User: The target is a Roadblock/LAMTOR2 domain-containing protein from Chlorobiales, and the binder is a nanobody. The site sets a chemical problem: a greasy surface of phenylalanine, leucine, isoleucine and proline, with acids and lysines set close around it. A binder has to cover the grease without stranding the charges.
Target sequence: MRNFSEVISLFRGLPSVEGVLLIDSDGLTLVSSFSDKDAHIALSPTFHLLLDGMFKTLETIGESANQVCIVQDARVIFAIPVYDLILVVYSQKQYLAELQAKLHDTAAILQAIAKPNFQTT
Starting nanobody: QVQLQESGGGLVQPGGSLRLSCAASGSSVSRYPIGWYRQAPGKQRELVAAIYIWGSREYADSVKGRFTISRDNAKNTVYLQMNSLKPEDTAVYYCTAQSRAYNTQYWGQGTQVTVSS

Here is the predicted structure of the unmutated complex.
Amino acid sequence: MRNFSEVISLFRGLPSVEGVLLIDSDGLTLVSSFSDKDAHIALSPTFHLLLDGMFKTLETIGESANQVCIVQDARVIFAIPVYDLILVVYSQKQYLAELQAKLHDTAAILQAIAKPNFQTT
Amino acid sequence: QVQLQESGGGLVQPGGSLRLSCAASGSSVSRYPIGWYRQAPGKQRELVAAIYIWGSREYADSVKGRFTISRDNAKNTVYLQMNSLKPEDTAVYYCTAQSRAYNTQYWGQGTQVTVSS
């Protein structure tokens, strides 16, 4: 685990952020900011199946996406694929421009930590 | 566990094209970041191209614009389309799959590409 637990702290300065998850390609949660009482808010393991289906379909037609945004009545859920991981951020609808800048910066940091080692070993 | 088998190598003239295939068995190519490496005699292996689980791609600077990595999940195969081939592309090409879950990297046996007139 290459400091994945620190991904939560990257959002500490953004009060609109309600939760942060880092999940792998099989839907296993590697990092969660949710307490046990709030665990029902976090998307189920089936969320990665939704993203996997969408990205594979896009790949079939020669397209891609950098980010998924799900708009609900009270919140917005962002999902950003990073290699074999998905960063999921739950946010209030306010301050979305500031959040998008933070998501971009956080994805870049996570890319540096999570990059698969294709080196000769 | 995934097993990888490369194919499609051969002798080609400069300016020609080849398509390499990396067929997987035992698991799906869609579950792994897949890379193509090459190694010329007396040189270190270098990463040529990679395709990640959700479709993003990377290329070495020396092959950008000439090589394209793609994936056909129905055939459980990753391809490397190599266009505008040059003598310096001569190498053994290997495909590899990385598993974060098992902290390991699976390798194929390699396929020879020779670019010569």
């Amino acid at each position: 685990m290459r400091n994945f637990s620190e991904v939560i702290s990257l959002f500490r300065g953004l009060p609109s952020v309600e939760g942060v998850l880092l999940i792998d390609s099989d839907g296993l949660t590697l990092v969660s900011s949710f307490s046990d009482k709030d665990a029902h808010i976090a998307l189920s393991p089936t969320f990665h199946l939704l993203l996997d289906g969408m990205f594979k379909t896009l790949e079939t037609i020669g397209e891609s996406a950098n980010q998924v945004c799900i708009v609900q009545d009270a919140r917005v859920i962002f999902a950003i694929p990073v290699y074999d991981l998905i960063l999921v951020v739950y946010s209030q609808k306010q301050y979305l421009a500031e959040l998008q800048a933070k998501l971009h910066d956080t994805a870049a940091i996570l890319q540096a930590i999570a990059k698969p080692n294709f080196q000769t070993t | 566990q995934v097993q990888l088998q490369e194919s499609g190598g051969g002798l080609v003239q400069p300016g020609g094209s080849l398509r390499l295939s990396c067929a997987a068995s035992g698991s799906s190519v869609s579950r792994y970041p897949i890379g193509w490496y090459r190694q010329a005699p007396g040189k270190q292996r270098e990463l040529v191209a990679a395709i990640y689980i959700w479709g993003s791609r990377e290329y070495a600077d020396s092959v950008k614009g000439r090589f394209t990595i793609s994936r056909d999940n129905a055939k459980n195969t990753v391809y490397l389309q190599m266009n505008s081939l040059k003598p310096e592309d001569t190498a053994v090409y290997y495909c590899t799959a990385q598993s974060r879950a098992y902290n390991t990297q699976y390798w194929g046996q390699g396929t020879q590409v020779t670019v010569s007139s």
How does the starting nanobody meet that surface?

Model: Mostly through its CDR2 and CDR3 loops. Binder Trp54 lies against the target's Phe55, Pro81 and Ile86, while binder Tyr52 touches target Tyr83, Pro116 and Phe118. Around them, binder Glu58 pairs with target Lys115, Arg71 with Glu59, and Arg100 with Asp84. Everything here, structures and effects alike, is what a structure prediction model expects, and real binding may differ. Each variant is compared with the parent, meaning the best design so far.

User: Start with a double variant: serine 30 to threonine in CDR1 and glutamate 58 to aspartate in CDR2. What happens?

Model: The modelled interaction stays about the same, so the parent is kept. Ser30 hydrogen-bonds to target Lys56; Thr30 does so through its backbone and also touches that lysine. Glu58 has a salt bridge to target Lys115, whereas Asp58 only grazes Tyr83. Aspartate's shorter side chain may explain the lost pairing, but the two mutations can't be judged separately.

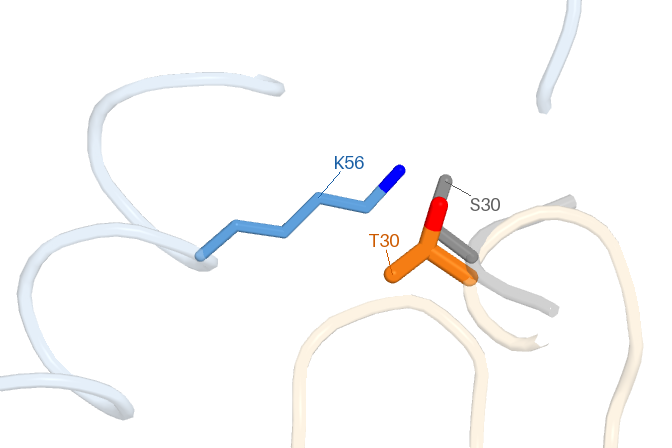
Serine 30 to threonine, with target Lys56; the old side chain is gray, the new one orange and the target blue. Each close-up shows one of several predicted models, with close polar atoms joined by dashes; the discussion ignores those that don't recur across predictions.

User: Next, glycine 35 to arginine, at the end of CDR1. What does a long charged side chain do there?

Model: It is expected to hurt, and the parent stays. Gly35 has only a light contact with target Phe118, and the model can't place Arg35 with confidence. A likely reason is that a bulky, charged group is a poor neighbor for a phenylalanine.

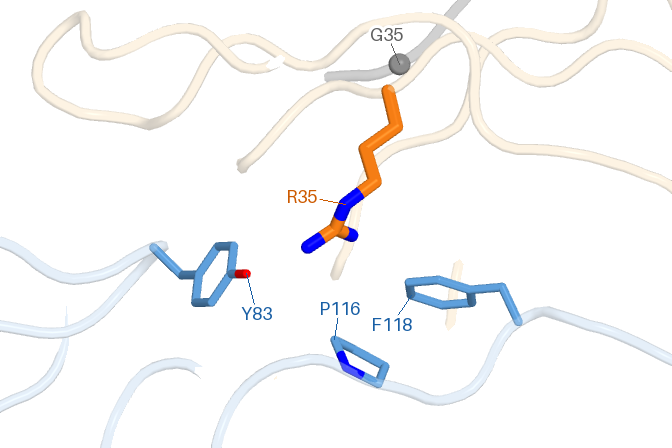
Glycine 35 to arginine, near target Tyr83, Pro116 and Phe118.

User: And glycine 35 to isoleucine, at the same position?

Model: This variant comes out ahead in the prediction, and Ile35 is carried into the new parent. The contacts don't really show why. Ile35 itself makes no steady contact with the target. Elsewhere, binder Trp54 gains a hydrogen bond to target Asp52, but Ser30 loses its bond to Lys56 and Pro33 its contacts with Pro116 and Phe118.

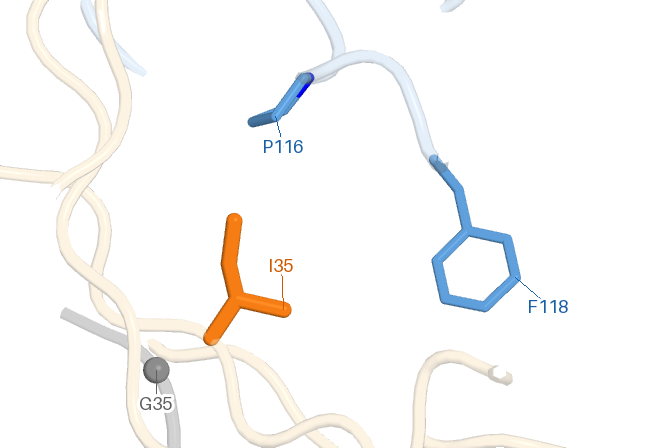
Glycine 35 to isoleucine, near target Pro116 and Phe118.

User: Now a small trim in CDR2: isoleucine 53 to valine. Does one carbon matter?

Model: It is predicted to boost binding, so Val53 joins the parent. Ile53 touches target Asp84; Val53 touches both Ser25 and Asp84 and adds a backbone-to-backbone hydrogen bond with Tyr83. The smaller side chain may simply fit better here. There is some exchange nearby: Trp54 gives up its hydrogen bond to Asp52 and makes one to the backbone of Leu85.

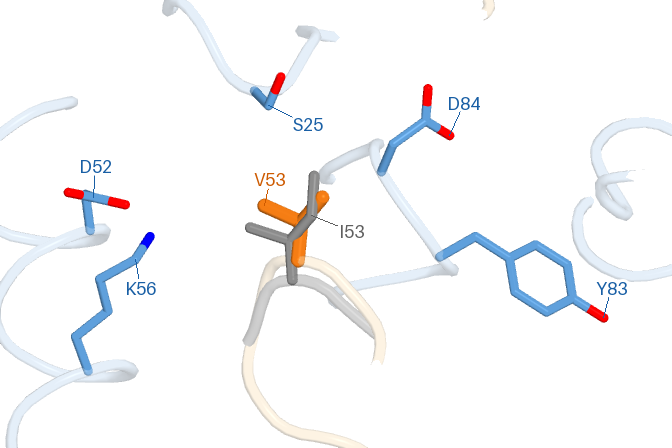
Isoleucine 53 to valine, with target Ser25, Asp52, Lys56, Tyr83 and Asp84.

User: Arginine 57, also in CDR2, sits near the target's Glu59. What if it becomes tyrosine?

Model: There is no real change in the prediction, and the parent stands. Arg57 has only a faint contact with Glu59, and Tyr57 has no steady one, so little is lost directly. The variant does gain a Glu58 salt bridge to target Lys115 and a hydrogen bond from Gln98 to the backbone of Asn117, yet these bring no predicted advantage.

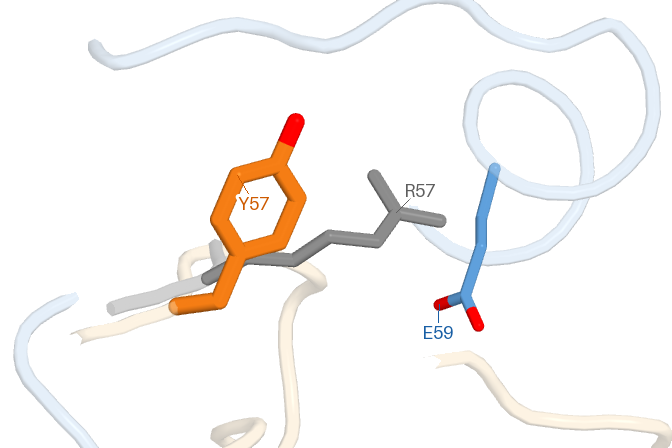
Arginine 57 to tyrosine, near target Glu59.

User: Take two mutations together: serine 30 to isoleucine and tyrosine 52 to methionine. How does that pair fare?

Model: Far worse than the parent, which is kept. In the parent, Ser30 lightly touches target Lys56 and Tyr52 lies against Tyr83 and Pro116. Neither replacement is placed confidently. Losing an aromatic ring beside Tyr83 and Pro116 may be part of the cost, but this pair alone can't say which mutation matters more.

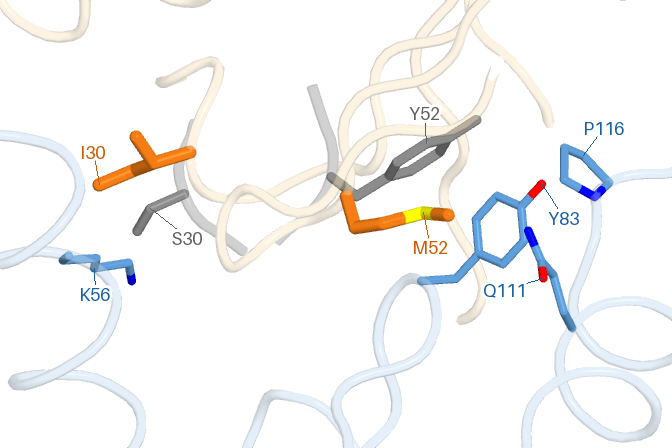
Serine 30 to isoleucine and tyrosine 52 to methionine, with target Lys56, Tyr83, Gln111 and Pro116.

User: Another CDR2 pair: tyrosine 52 to isoleucine with tryptophan 54 to phenylalanine. What does the model expect?

Model: The modelled interaction gets much weaker, and the parent remains. Trp54 covers target Ser25, Asp52, Phe55, Pro81 and Ile86 and hydrogen-bonds to the backbone of Leu85; Tyr52 covers Tyr83 and Pro116. Neither new side chain has a confident position. Phenylalanine can't make tryptophan's side-chain hydrogen bond, and isoleucine has no ring, so either change could contribute.

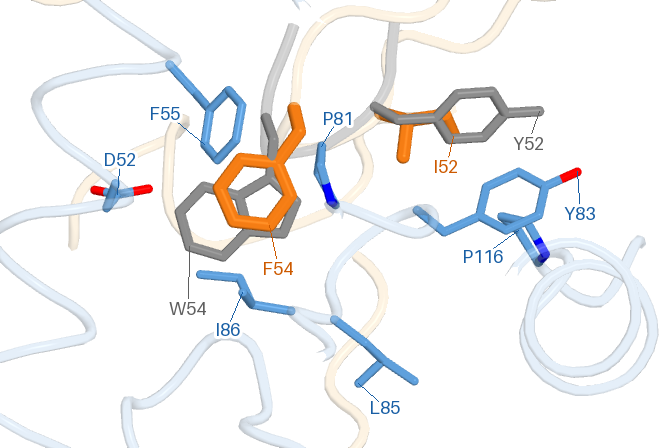
Tyrosine 52 to isoleucine and tryptophan 54 to phenylalanine, with target Asp52, Phe55, Pro81, Tyr83, Leu85, Ile86 and Pro116.

User: Tryptophan 54 to tyrosine, paired with glutamine 98 to tyrosine in CDR3. What comes of it?

Model: The pair is expected to help, and both tyrosines enter the parent. Tyr54 hydrogen-bonds to target Asp52 and still covers Phe55, Pro81 and Ile86, adding Lys56 and Asp84. Tyr98 touches Pro116 and Asn117, where Gln98 touched Pro116 and Phe118. The Glu58 salt bridge to Lys115 also appears. A ring with a polar hydroxyl plausibly suits this mixed surface, though credit can't be divided between the two.

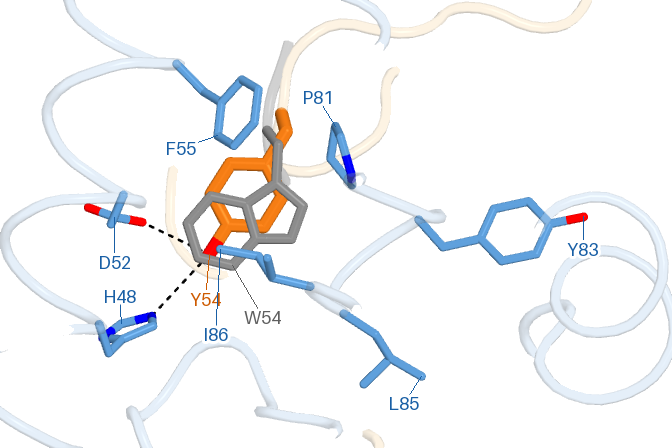
Tryptophan 54 to tyrosine, with target His48, Asp52, Phe55, Pro81, Tyr83, Leu85 and Ile86.

User: With that parent, glutamate 58 goes to glutamine and tyrosine 98 to glycine. What is the effect?

Model: The variant comes out behind in the prediction, and the parent is unchanged. Gln58 is neutral, so the salt bridge to target Lys115 gives way to a slight contact. Gly98 has no side chain and only grazes Phe118, losing Tyr98's contacts with Pro116 and Asn117. Binder Arg100 also ends up near the target's Arg2, a like charge. Both mutations remove something, and their shares are unknown.

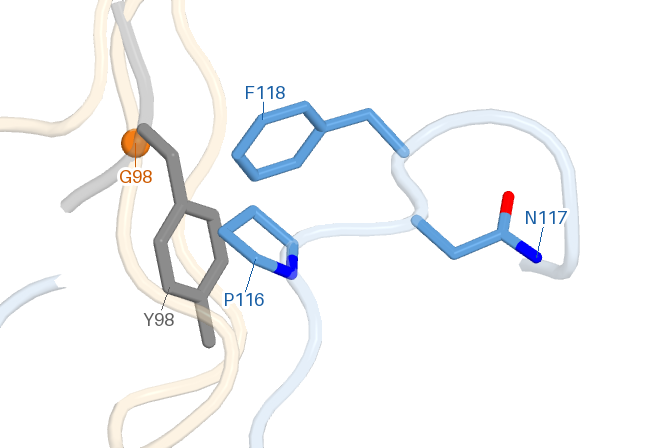
Tyrosine 98 to glycine, near target Pro116, Asn117 and Phe118.

User: What about isoleucine 35 to histidine together with tyrosine 54 back to tryptophan?

Model: The prediction barely moves, so the parent stays. His35 touches target Pro116 instead of Phe118. Trp54 trades the hydrogen bond to Asp52 for one to the backbone of Leu85 and keeps Phe55, Pro81 and Ile86 covered. Both aromatics at 54 can cover grease and hydrogen-bond, which may be why the swap is tolerated, although His35 could be masking an effect.

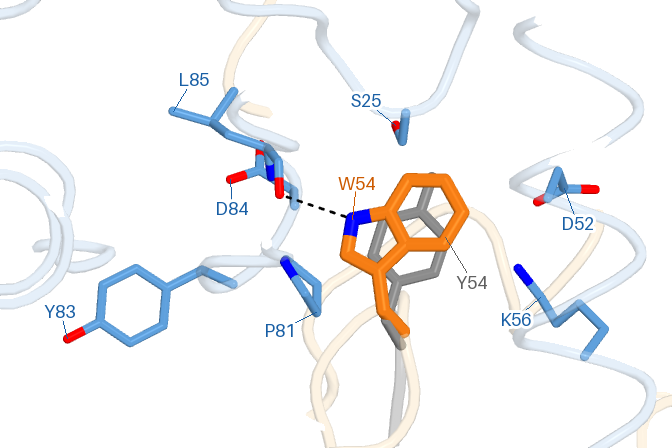
Tyrosine 54 to tryptophan, with target Ser25, Asp52, Lys56, Pro81, Tyr83, Asp84 and Leu85.

User: Then tyrosine 54 to methionine, on its own. Is oily bulk enough?

Model: Apparently not: this variant is predicted to diminish binding greatly, and the parent is kept. Met54 still touches target Asp52, Phe55, Pro81 and Ile86, but the hydrogen bond to Asp52 is gone, along with the contacts to Lys56 and Asp84. Methionine has neither a ring nor a hydroxyl, a likely reason for the drop. Contacts from binder Ser30, Pro33 and Ile35 are lost too.

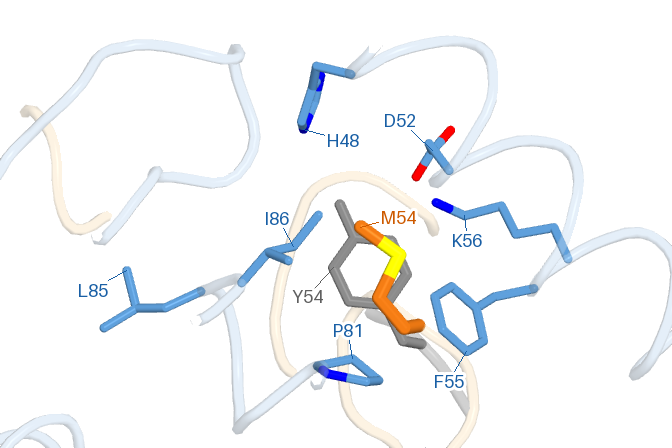
Tyrosine 54 to methionine, with target His48, Asp52, Phe55, Lys56, Pro81, Leu85 and Ile86.

User: Tyrosine 102 to arginine, in CDR3?

Model: The predicted effect is neutral, and the parent carries on. Neither Tyr102 nor Arg102 makes steady contact with the target, which fits the lack of any clear change.

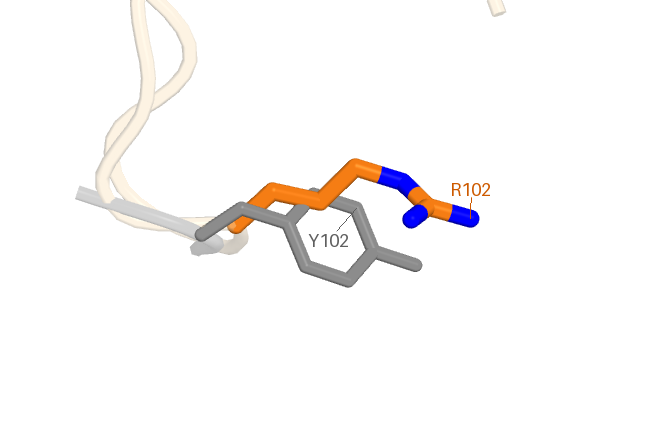
Tyrosine 102 to arginine, with no target residue near enough to be drawn.

User: Back to arginine 57, this time to threonine. What does the model say?

Model: The modelled interaction gets stronger, and Thr57 is carried forward. The cause is unclear, since neither Arg57 nor Thr57 has steady contact with the target. Elsewhere, Ser30 touches target Lys56 and binder Tyr37 hydrogen-bonds to the backbone of Gln119, while Tyr37 loses Phe118, Pro33 loses Pro116 and Tyr54 loses Lys56.

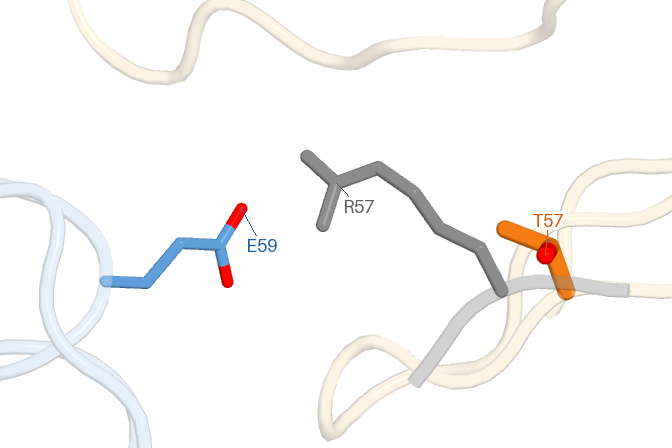
Arginine 57 to threonine, near target Glu59.

User: Tyrosine 52 to aspartate, alone. How does an acid do there?

Model: Very poorly in the prediction, far behind the parent, which stays. Tyr52 rests on target Tyr83, Pro116 and Phe118; Asp52 of the binder has no steady contact, and the whole modelled pose shifts. Binder Arg31 finds a new salt bridge with the target's own Asp52 but gives up the one with Asp26. A small charged group probably can't replace an aromatic ring on this largely greasy patch.

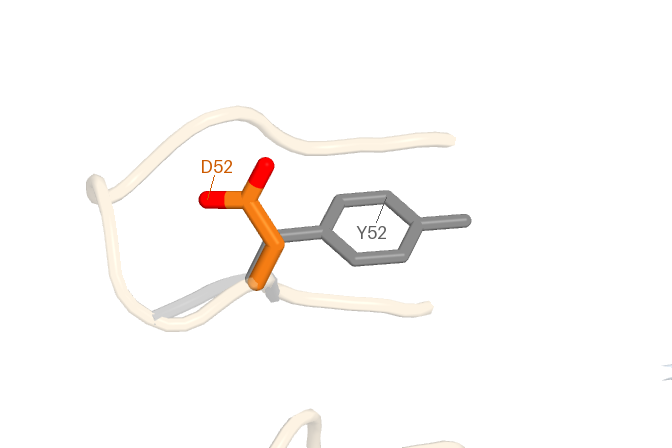
Tyrosine 52 to aspartate, with the old binder laid onto the new pose and no target residue near enough to be drawn.

User: Tyrosine 98 to methionine?

Model: It is expected to hurt, so Tyr98 stays in the parent. Met98 keeps target Pro116 and Phe118 but loses Asn117. Methionine lacks tyrosine's ring and hydroxyl, which may matter beside that polar asparagine. The variant also loses Ser30's contact with Lys56 and Tyr37's contacts with Gln119.

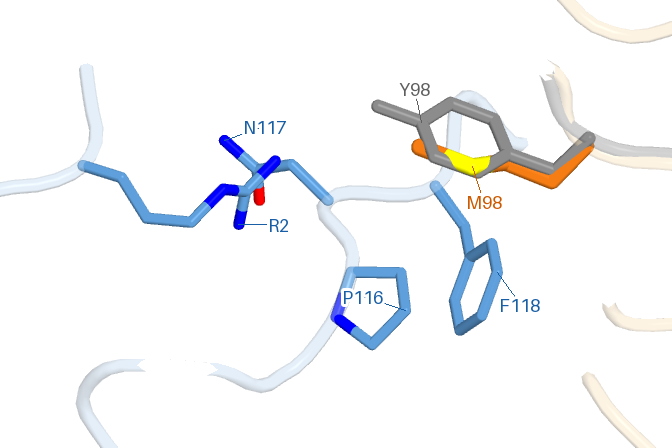
Tyrosine 98 to methionine, with target Arg2, Pro116, Asn117 and Phe118.

User: One more at position 54: tyrosine to lysine. Could its charge answer the target's acids?

Model: The model expects a large loss, and the parent holds. Tyr54 bonds to target Asp52 and covers Phe55, Pro81, Asp84, Leu85 and Ile86; Lys54 has no confident position. A positive charge might suit the acids, but it probably fits poorly among the greasy residues.

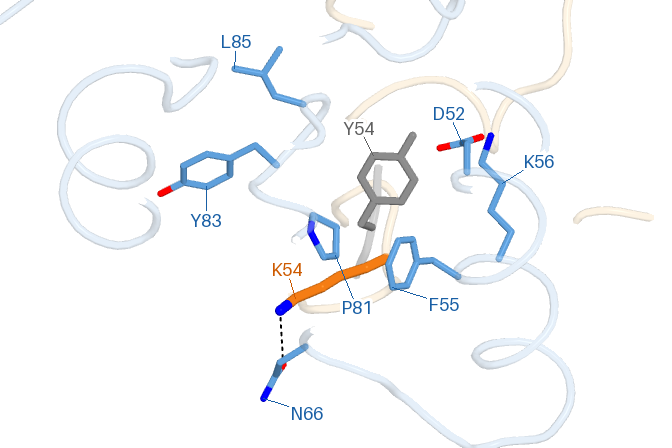
Tyrosine 54 to lysine, with target Asp52, Phe55, Lys56, Asn66, Pro81, Tyr83 and Leu85.

User: So which design is the overall best?

Model: The parent carrying Ile35, Val53, Tyr54, Thr57 and Tyr98, which is predicted to bind far better than the starting nanobody.
Final nanobody: QVQLQESGGGLVQPGGSLRLSCAASGSSVSRYPIIWYRQAPGKQRELVAAIYVYGSTEYADSVKGRFTISRDNAKNTVYLQMNSLKPEDTAVYYCTAYSRAYNTQYWGQGTQVTVSS

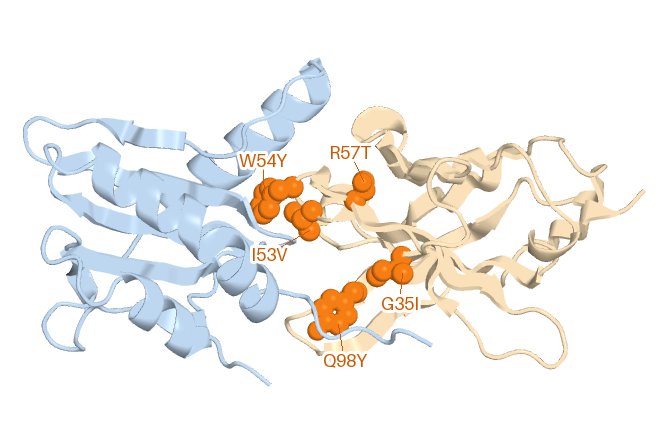
The whole final complex, target pale blue and binder pale orange, with the side chains that differ from the start as orange spheres.

User: What does this target want from a binder?

Model: The predictions favor aromatic side chains at the center. Position 54 wants a ring that can also hydrogen-bond: tyrosine, or perhaps tryptophan, against target Asp52, Phe55, Pro81 and Ile86. Methionine and lysine fail there. Position 52 wants tyrosine against Tyr83, Pro116 and Phe118; aspartate alone fails badly, and isoleucine and methionine do so in pairs. Position 98 favors tyrosine over methionine, and probably over glycine.

Nearby, position 35 favors isoleucine over glycine and disfavors arginine, and position 53 prefers valine to isoleucine. Threonine beats arginine at 57, for reasons the contacts leave open. Position 102 looks tolerant.

At the rim, charges should be matched. Glutamate 58 can pair with target Lys115, though its replacements were only seen alongside other mutations. Arg71 and Arg100 face Glu59 and Asp84, and with no variants at either, keeping them is simply the cautious choice. Above all, avoid putting charge where the target is greasy, or trading the central rings for merely oily side chains.